Mutations in an antibody Fv modelled against a BssS family protein

The target is a BssS family protein from Alcaligenaceae, whose residues are written without a prefix: MDEKIPIFPVTAWTVGPVPRLGFAVMKFDFIASPKQKIEEASEGPNFALTATQLRDLIQQMREALDVLESTDDSATDENRDP

The starting Fv has heavy (H:) and light (L:) chains, each numbered sequentially: VH: QVQLQESGAEVMKPGASVKISCKATGYVSPYDLMEWVKQRPGHGLEWIGEIVQVDLKTYYNEKFKGKATFTADTSSNTAYMQLSSLTSEDSAVYYCARQGFLTSYWGQGTTLTVSS VL: DIELTQSPATLSVTPGDSVSLSCRASQSVYNNLHWYQQKSHESPRLLIKYARNRISGIPSRFSGSGSGTDFTLSINSVETEDFGMYFCQQESKSSSTFGGGTKLEIK

Structure prediction before any mutation:
Amino acid sequence: MDEKIPIFPVTAWTVGPVPRLGFAVMKFDFIASPKQKIEEASEGPNFALTATQLRDLIQQMREALDVLESTDDSATDENRDP
Amino acid sequence: QVQLQESGAEVMKPGASVKISCKATGYVSPYDLMEWVKQRPGHGLEWIGEIVQVDLKTYYNEKFKGKATFTADTSSNTAYMQLSSLTSEDSAVYYCARQGFLTSYWGQGTTLTVSS
Amino acid sequence: DIELTQSPATLSVTPGDSVSLSCRASQSVYNNLHWYQQKSHESPRLLIKYARNRISGIPSRFSGSGSGTDFTLSINSVETEDFGMYFCQQESKSSSTFGGGTKLEIK
């Protein structure tokens, strides 16, 4: 019985601009099953994003990153004012 | 797998025009770029320009504006480059190249000799 | 236009040596830099696309690195079939450029 992963870890990516067409292509390599070795990573589809889509995606990614990098510092705050 | 077949070698007189064809066989994407490249002996690769397959827009190296003209027939997957007002400086090998995202297919090259 | 400067112009090596070929852009091209091999009397063959992406069928001894203006093609343990010319290419919004090439030859 195969084990399903509801979330696929990314192992690599390529972001390649195609200036003549006005978009960038994004591709992710990923682990599709827990038995897959890193060197056997699956290759995802080639997604094309317009400059507008790319800009919006970058903003959302930055917002997500900010959450992940925030520190839950229950001790005293750093010595910084607004 | 894509293969590109260029038209055969040409011997031309100065002042003439020539049309080189580049036929693609196999799976092709409308988002491919068809590039044309010149190579003279003792010189490197020189980008002539390209034709975008999906909309047939053309982009030329400034050096080749007025010299080269690109067209394409998407129904036969054939691209064409016309070179006009030939001189001895046009004697070279000419490549077509079909460029995808992570793919690049090149024709075998067309040798053009311009002599009187 | 963006100029690409390849160095050295010629590399003379013995099979089994490891080498690095340089390509420098006159202004940033991010990762839009590609590497080709051309053997005598053959068409160019794509090795690496978008700076680091080795193309299917290219031996693992080839690798690419760099971003912005400085790029390197590395060949670990050169084999006899690797001798020939190597070119870099950039794609910009208005044009494309090839470097002058590096000749890899047997010592």

All structures and mutational effects described here are inferred from computational prediction, and none is measured.

1. The first design combines H:Y59P, at a CDR-H2 tyrosine lying against R20, with L:N53T, at a CDR-L2 asparagine that packs on T14 and hydrogen bonds to it. Predicted binding is essentially unchanged, and the starting sequence remains the working design. Threonine preserves both interactions with T14. Proline only grazes R20, suggesting that the tyrosine's contact is dispensable.

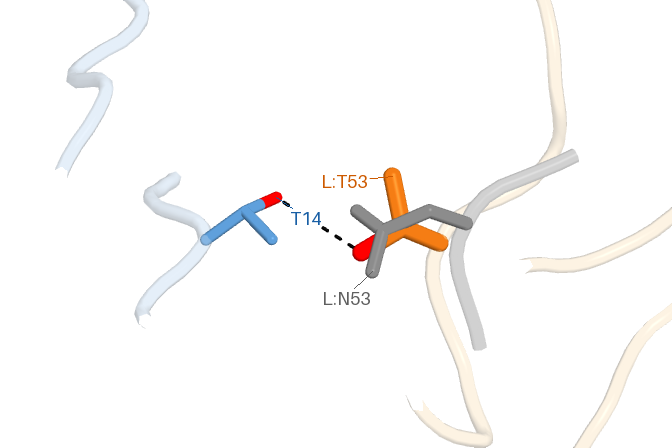
L:N53T beside T14, with the old side chain in gray, the new one in orange and the target in blue. Throughout, dashed lines are the polar contacts of just the one model drawn; some don't hold up in repeat predictions, and the text doesn't count them.

2. H:Y31D replaces a CDR-H1 ring resting on L21 and F23, H:L102A shortens a CDR-H3 leucine against K27, and L:S95R alters a serine at the margin of R20. Computed binding goes down sharply. No reliable complex emerges, so any explanation is tentative: two nonpolar contacts are stripped back, and a positive charge is introduced near R20.

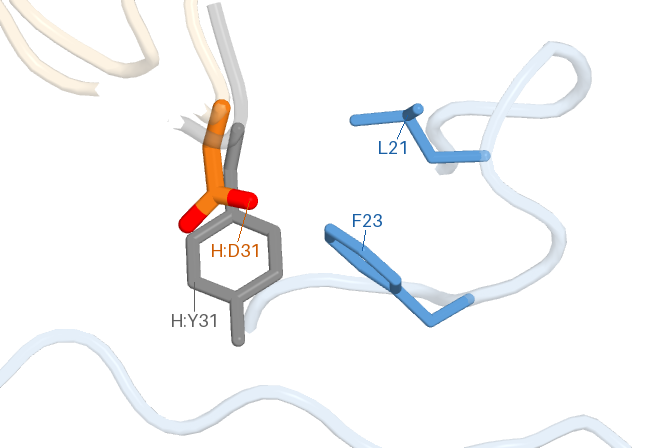
H:Y31D with target residues L21 and F23.

3. H:E50Y removes the CDR-H2 salt bridge to R20, H:Y59W enlarges another neighbor of that arginine, and H:L102E puts an acid where leucine meets K27. The calculation strongly disfavors the combination and cannot place the antibody with confidence. Loss of the salt bridge is a plausible cause, although the mutations cannot be separated.

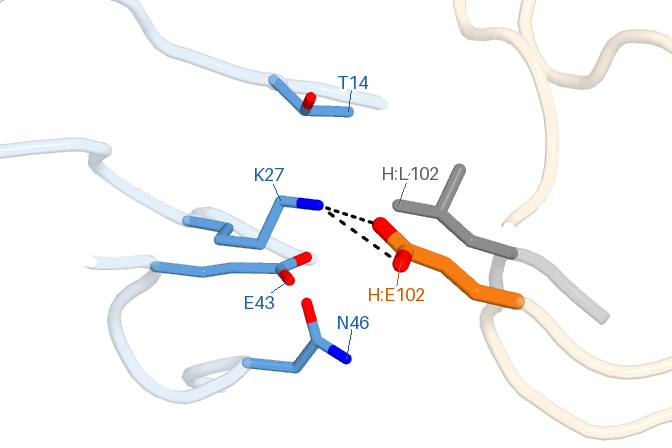
H:L102E with T14, K27, E43 and N46.

4. H:Q53L and H:Q99G change residues with no consistent target contact, while L:Y30H changes a CDR-L1 tyrosine touching P17. By the score, the design is level with the working design. None of the new residues engages the target steadily, and H:L102 picks up T14. The contact between L:Y30 and P17 appears expendable.

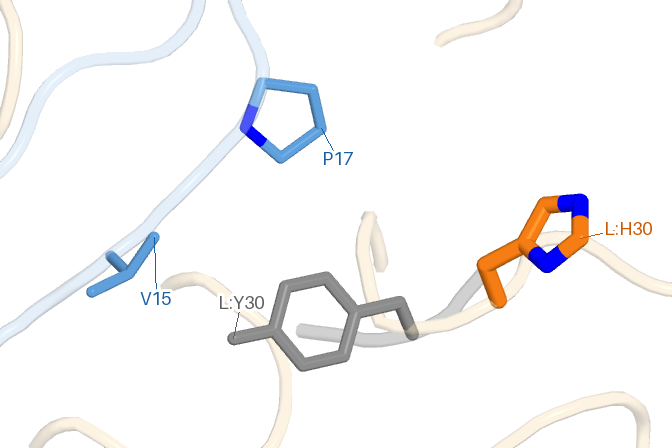
L:Y30H with V15 and P17.

5. H:V28G, away from the contacts, accompanies L:N32L, at a residue against P17, and L:S92T, at a CDR-L3 residue whose backbone hydrogen bonds to R20. Computed binding hardly moves. Leucine reaches both P17 and P19, and threonine keeps the backbone bond. H:L102 gains T14, but L:Y30 leaves P17 and L:K93 loses its bond to R20, so gains and losses may cancel.

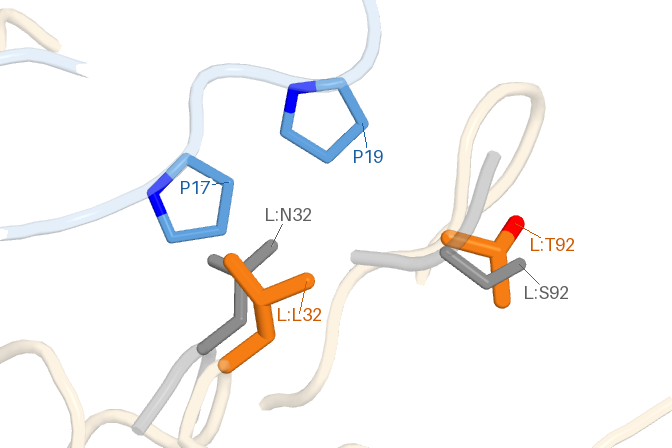
L:N32L and L:S92T with P17 and P19.

6. L:N53R lengthens the hydrogen-bond partner of T14, while H:V54E and L:S95W alter residues that only brush L21 and R20, respectively. The calculation shows no clear preference. Arginine retains the bond to T14 and forms salt bridges with D29 and E43, yet also lies against the like-charged K27. That repulsion, and the loss of the bond from L:K93 to R20, may offset the new pairings.

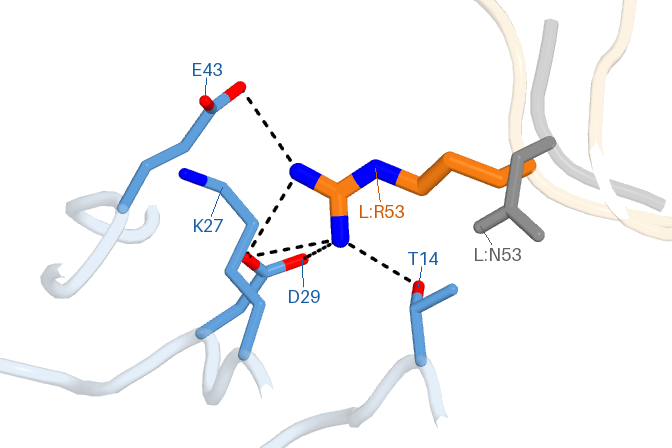
L:N53R with T14, K27, D29 and E43.

7. H:E50K reverses the charge paired with R20, H:V52I enlarges a residue at the fringe of R20 and L21, and L:S92G alters a backbone partner of R20. The design is expected to be a much weaker binder, and its binding geometry is unresolved. Lysine would probably repel R20; together with design 3, this suggests a need for the acid at H:50.

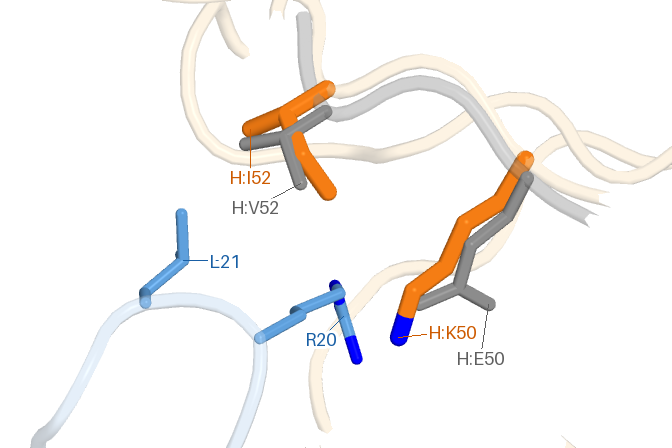
H:V52I and H:E50K with R20 and L21.

8. L:N31Y replaces a residue hydrogen bonded to the V15 backbone. L:Y50F removes the hydroxyl from a CDR-L2 ring that covers G16 and P17 and bonds to the P17 backbone. Predicted binding stays about the same. L:Y31 keeps the V15 bond and spreads over V15 to P17, while L:F50 packs along T14, G16 and P17 without a hydrogen bond. The hydroxyl seems dispensable, though the added packing may mask its loss.

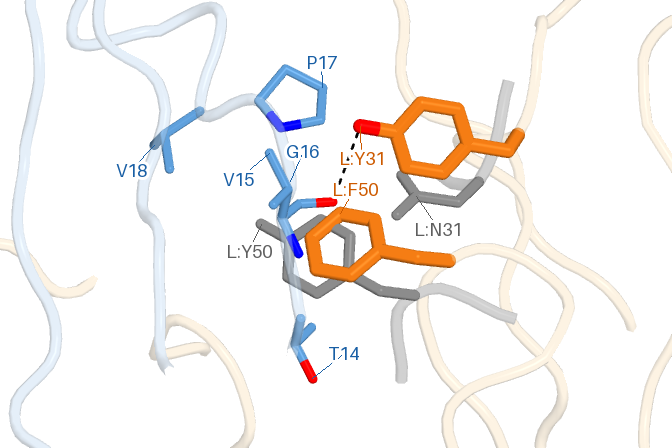
L:Y50F and L:N31Y along the target segment from T14 to V18.

9. H:F101Y adds a hydroxyl to the CDR-H3 ring contacting T14, G16, V25 and N46, and L:S96V changes a residue on the periphery of R20. Predicted binding is weaker. Tyrosine bonds to the V25 backbone but leaves T14; H:Y31 also loses L21, and H:L33 shifts from R20 to L21. Accommodating the hydroxyl may displace the heavy chain, although the valine's effect is not isolated.

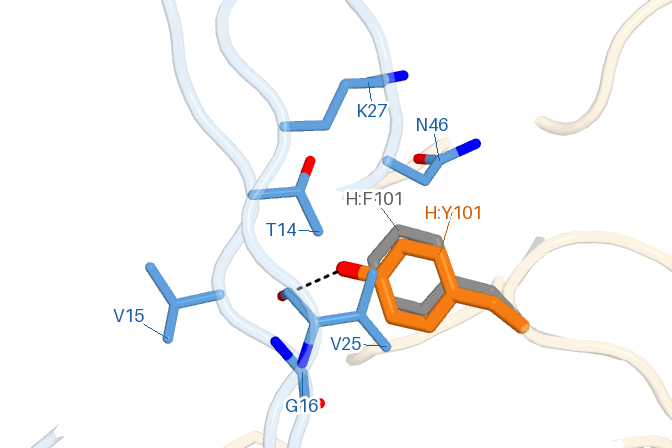
H:F101Y with T14, G16, V25 and N46 among its surroundings.

10. H:Y59D places an acid where tyrosine meets R20, and L:N32S shortens a residue against P17. Computed binding goes down. Aspartate does form a salt bridge with R20, but serine scarcely reaches P17. A second acid may add little to an arginine already paired with H:E50, while shedding water from a charged group carries a cost.

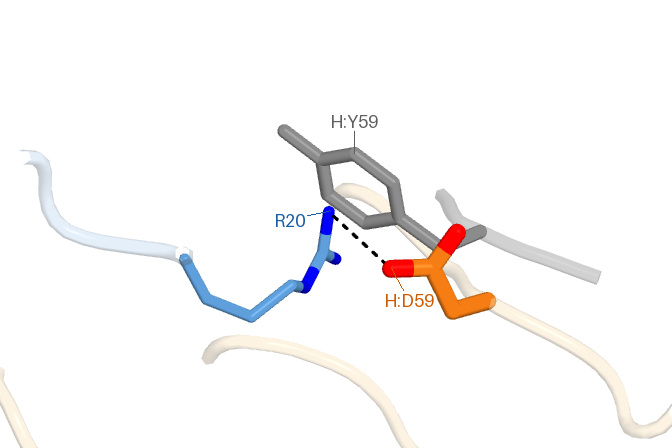
H:Y59D beside R20.

11. H:L33F enlarges a CDR-H1 residue lying on R20, and L:E91Y changes one without a steady contact. The result is neither superior nor inferior by the score. Phenylalanine spans V18, R20 and L21, whereas tyrosine only skims R20. Broader packing brings no net gain in this pairing, for reasons the contacts do not reveal.

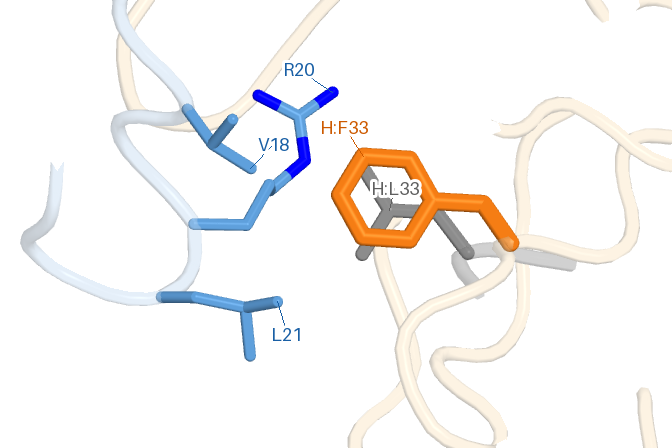
H:L33F with V18, R20 and L21.

12. H:L33F, again replacing the leucine on R20, is now paired with L:S56R, at a CDR-L2 serine with no steady contact. Predicted binding is stronger, and both mutations enter the working design. The ring again covers V18, R20 and L21, and arginine just reaches E43; H:L102 gains T14 as L:Y30 leaves P17. The contrast with design 11 could reflect attraction to E43 here or a penalty from L:E91Y there.

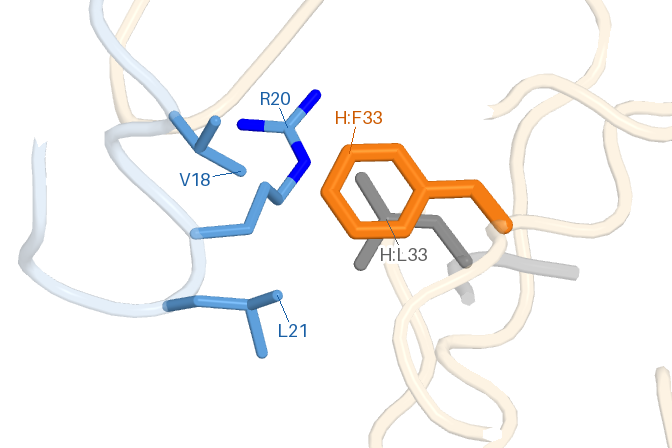
H:L33F shown against V18, R20 and L21.

13. H:G100F in CDR-H3 and L:I55V alter residues lacking steady contacts, while L:K93D replaces a lysine that packs on P19 and bonds to R20 through its backbone. The calculation favors this design, and all three mutations are carried forward. The new phenylalanine lies on V18, F23 and V25, a hydrophobic strand surface that glycine left unused, and is the likeliest contributor. Aspartate gives up P19 but keeps the backbone bond, and its charge may suit R20. Nearby, H:F101 trades G16 for K27, L:Y50 gains T14, and L:N32 leaves P17.

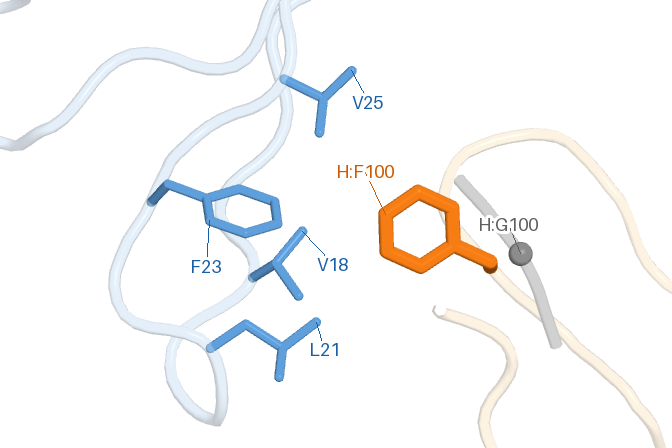
H:G100F with V18, L21, F23 and V25.

14. H:Y59I changes the tyrosine on R20, and L:Y50R replaces the ring now lying across T14, G16 and P17. Relative to the updated working design, computed binding goes down steeply. Isoleucine still meets R20. Arginine bonds to the P17 backbone but packs only on G16, and H:F101 loses K27. Since H:59 tolerated proline, loss of the flat L:Y50 ring is the more probable cause.

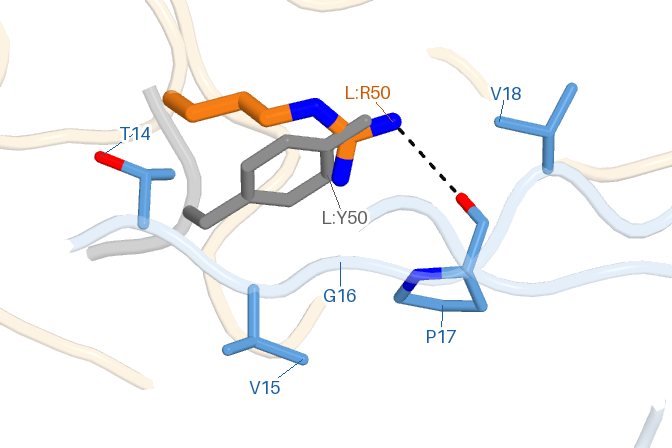
L:Y50R along the segment from T14 to V18.

15. H:F100Y adds a hydroxyl to the ring on V18, F23 and V25, while H:Y59H and L:D93Y change two partners of R20. The design is far inferior by the score. Neither new heavy-chain residue holds a steady contact, and L:Y93 packs on P19 without the bond to R20. H:Y31, H:F33 and H:F101 each lose a contact too, despite gains elsewhere that include a salt bridge from L:E91 to R20. The hydrophobic patch may be unable to accommodate a hydroxyl.

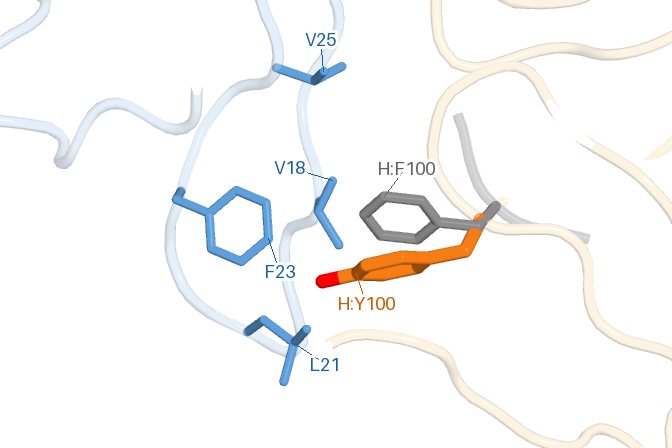
H:F100Y with V18, L21, F23 and V25.

16. H:F101Y alters the ring on T14, V25, K27 and N46, H:L102T the leucine on T14, and L:Y50T the ring across T14, G16 and P17. Much weaker binding is predicted. H:Y101 shifts toward V15 and G16, both threonines make only glancing contact, and L:N31 and L:N53 lose their hydrogen bonds. The hold on the T14 strand appears to loosen, and a new salt bridge from L:R56 to D29 does not compensate.

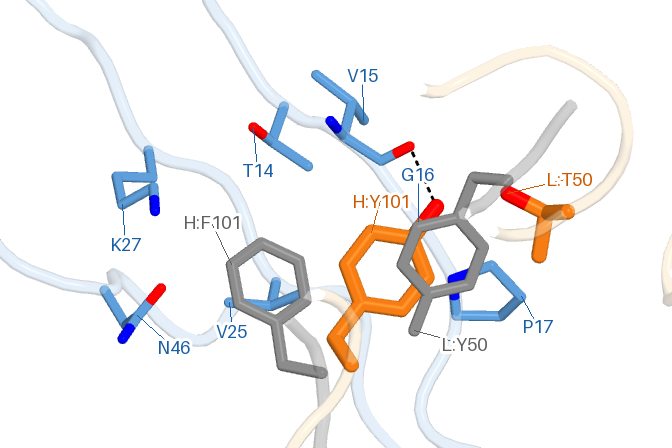
H:F101Y and L:Y50T with T14 to P17, V25, K27 and N46.

17. H:F33L, H:F100G and L:D93K restore starting residues in place of the ring on V18, R20 and L21, the ring on V18, F23 and V25, and a backbone partner of R20. The reversal is heavily disfavored by the calculation. Leucine touches only R20, glycine has no steady contact, and lysine regains P19. Extra backbone bonds to R20 do not make up the difference, which supports the value of these three positions together, probably through their hydrophobic coverage.

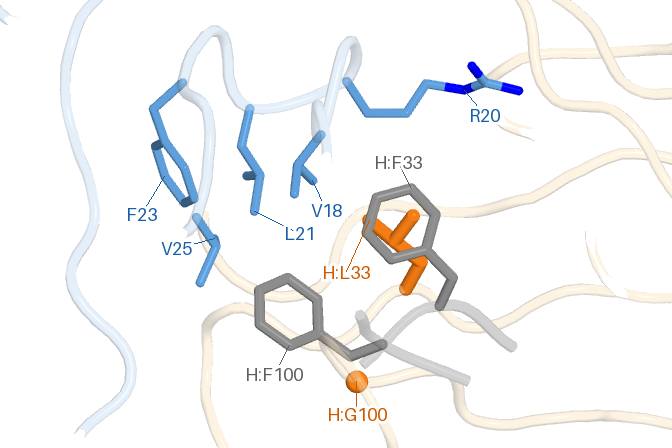
H:F33L and H:F100G with V18, R20, L21, F23 and V25.

18. L:Y50R replaces the ring over T14, G16 and P17, and L:N53F replaces the asparagine bonded to T14. A far weaker binder is expected. Arginine contacts T14 and G16 and bonds to the P17 backbone, but does not pack on the proline. Phenylalanine cannot form the T14 bond and makes only slight contacts. As in design 14, a hydrogen bond seems a poor substitute for a ring against P17.

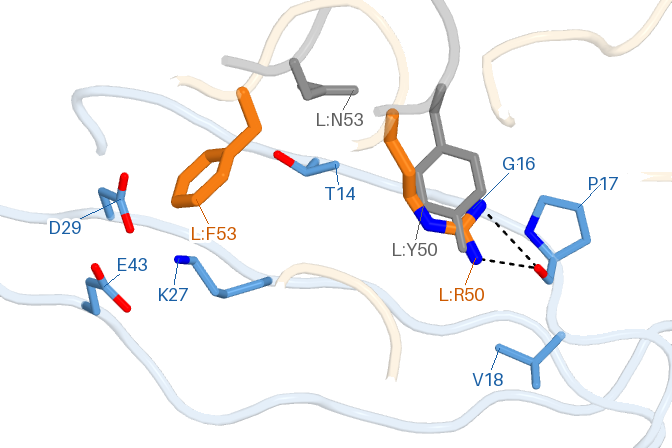
L:Y50R and L:N53F with T14, G16, P17, K27, D29 and E43.

Design 13 is the best overall, carrying H:L33F, H:G100F, L:I55V, L:S56R and L:K93D. Its predicted binding is much stronger than that of the starting Fv, and its modelled interface, in which L:R56 forms a salt bridge with E43, is of moderate confidence.

Its sequence is: VH: QVQLQESGAEVMKPGASVKISCKATGYVSPYDFMEWVKQRPGHGLEWIGEIVQVDLKTYYNEKFKGKATFTADTSSNTAYMQLSSLTSEDSAVYYCARQFFLTSYWGQGTTLTVSS VL: DIELTQSPATLSVTPGDSVSLSCRASQSVYNNLHWYQQKSHESPRLLIKYARNRVRGIPSRFSGSGSGTDFTLSINSVETEDFGMYFCQQESDSSSTFGGGTKLEIK

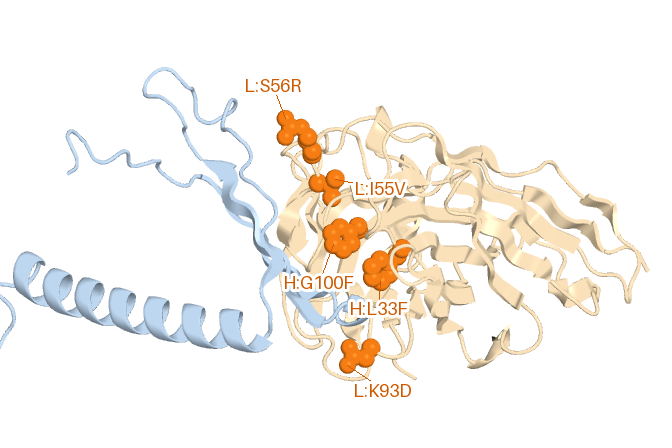
The final complex, with the target in pale blue, the binder in pale orange and side chains that differ from the start as orange spheres.

Because every design changes several residues, preferences at single positions remain inferences. The predictions favor aromatic coverage of the target's strands and adjoining helix: phenylalanine at H:100 on V18, F23 and V25, at H:33 on V18, R20 and L21, and at H:101 on T14, V25, K27 and N46. They also favor tyrosine or phenylalanine at L:50 across G16 and P17. H:Y31 on L21 and H:L102 on T14 seem worth retaining.

Around this core, the predictions favor glutamate at H:50 opposite R20, hydrogen-bonding residues at L:31 and L:53 for the V15 backbone and T14, and, less certainly, arginine at L:56 and aspartate at L:93. The disfavored designs argue against removing the H:50 acid, replacing the L:50 ring with arginine or threonine, and adding a hydroxyl at H:100 or H:101. Extra salt bridges or hydrogen bonds are not expected to repay the loss of nonpolar packing.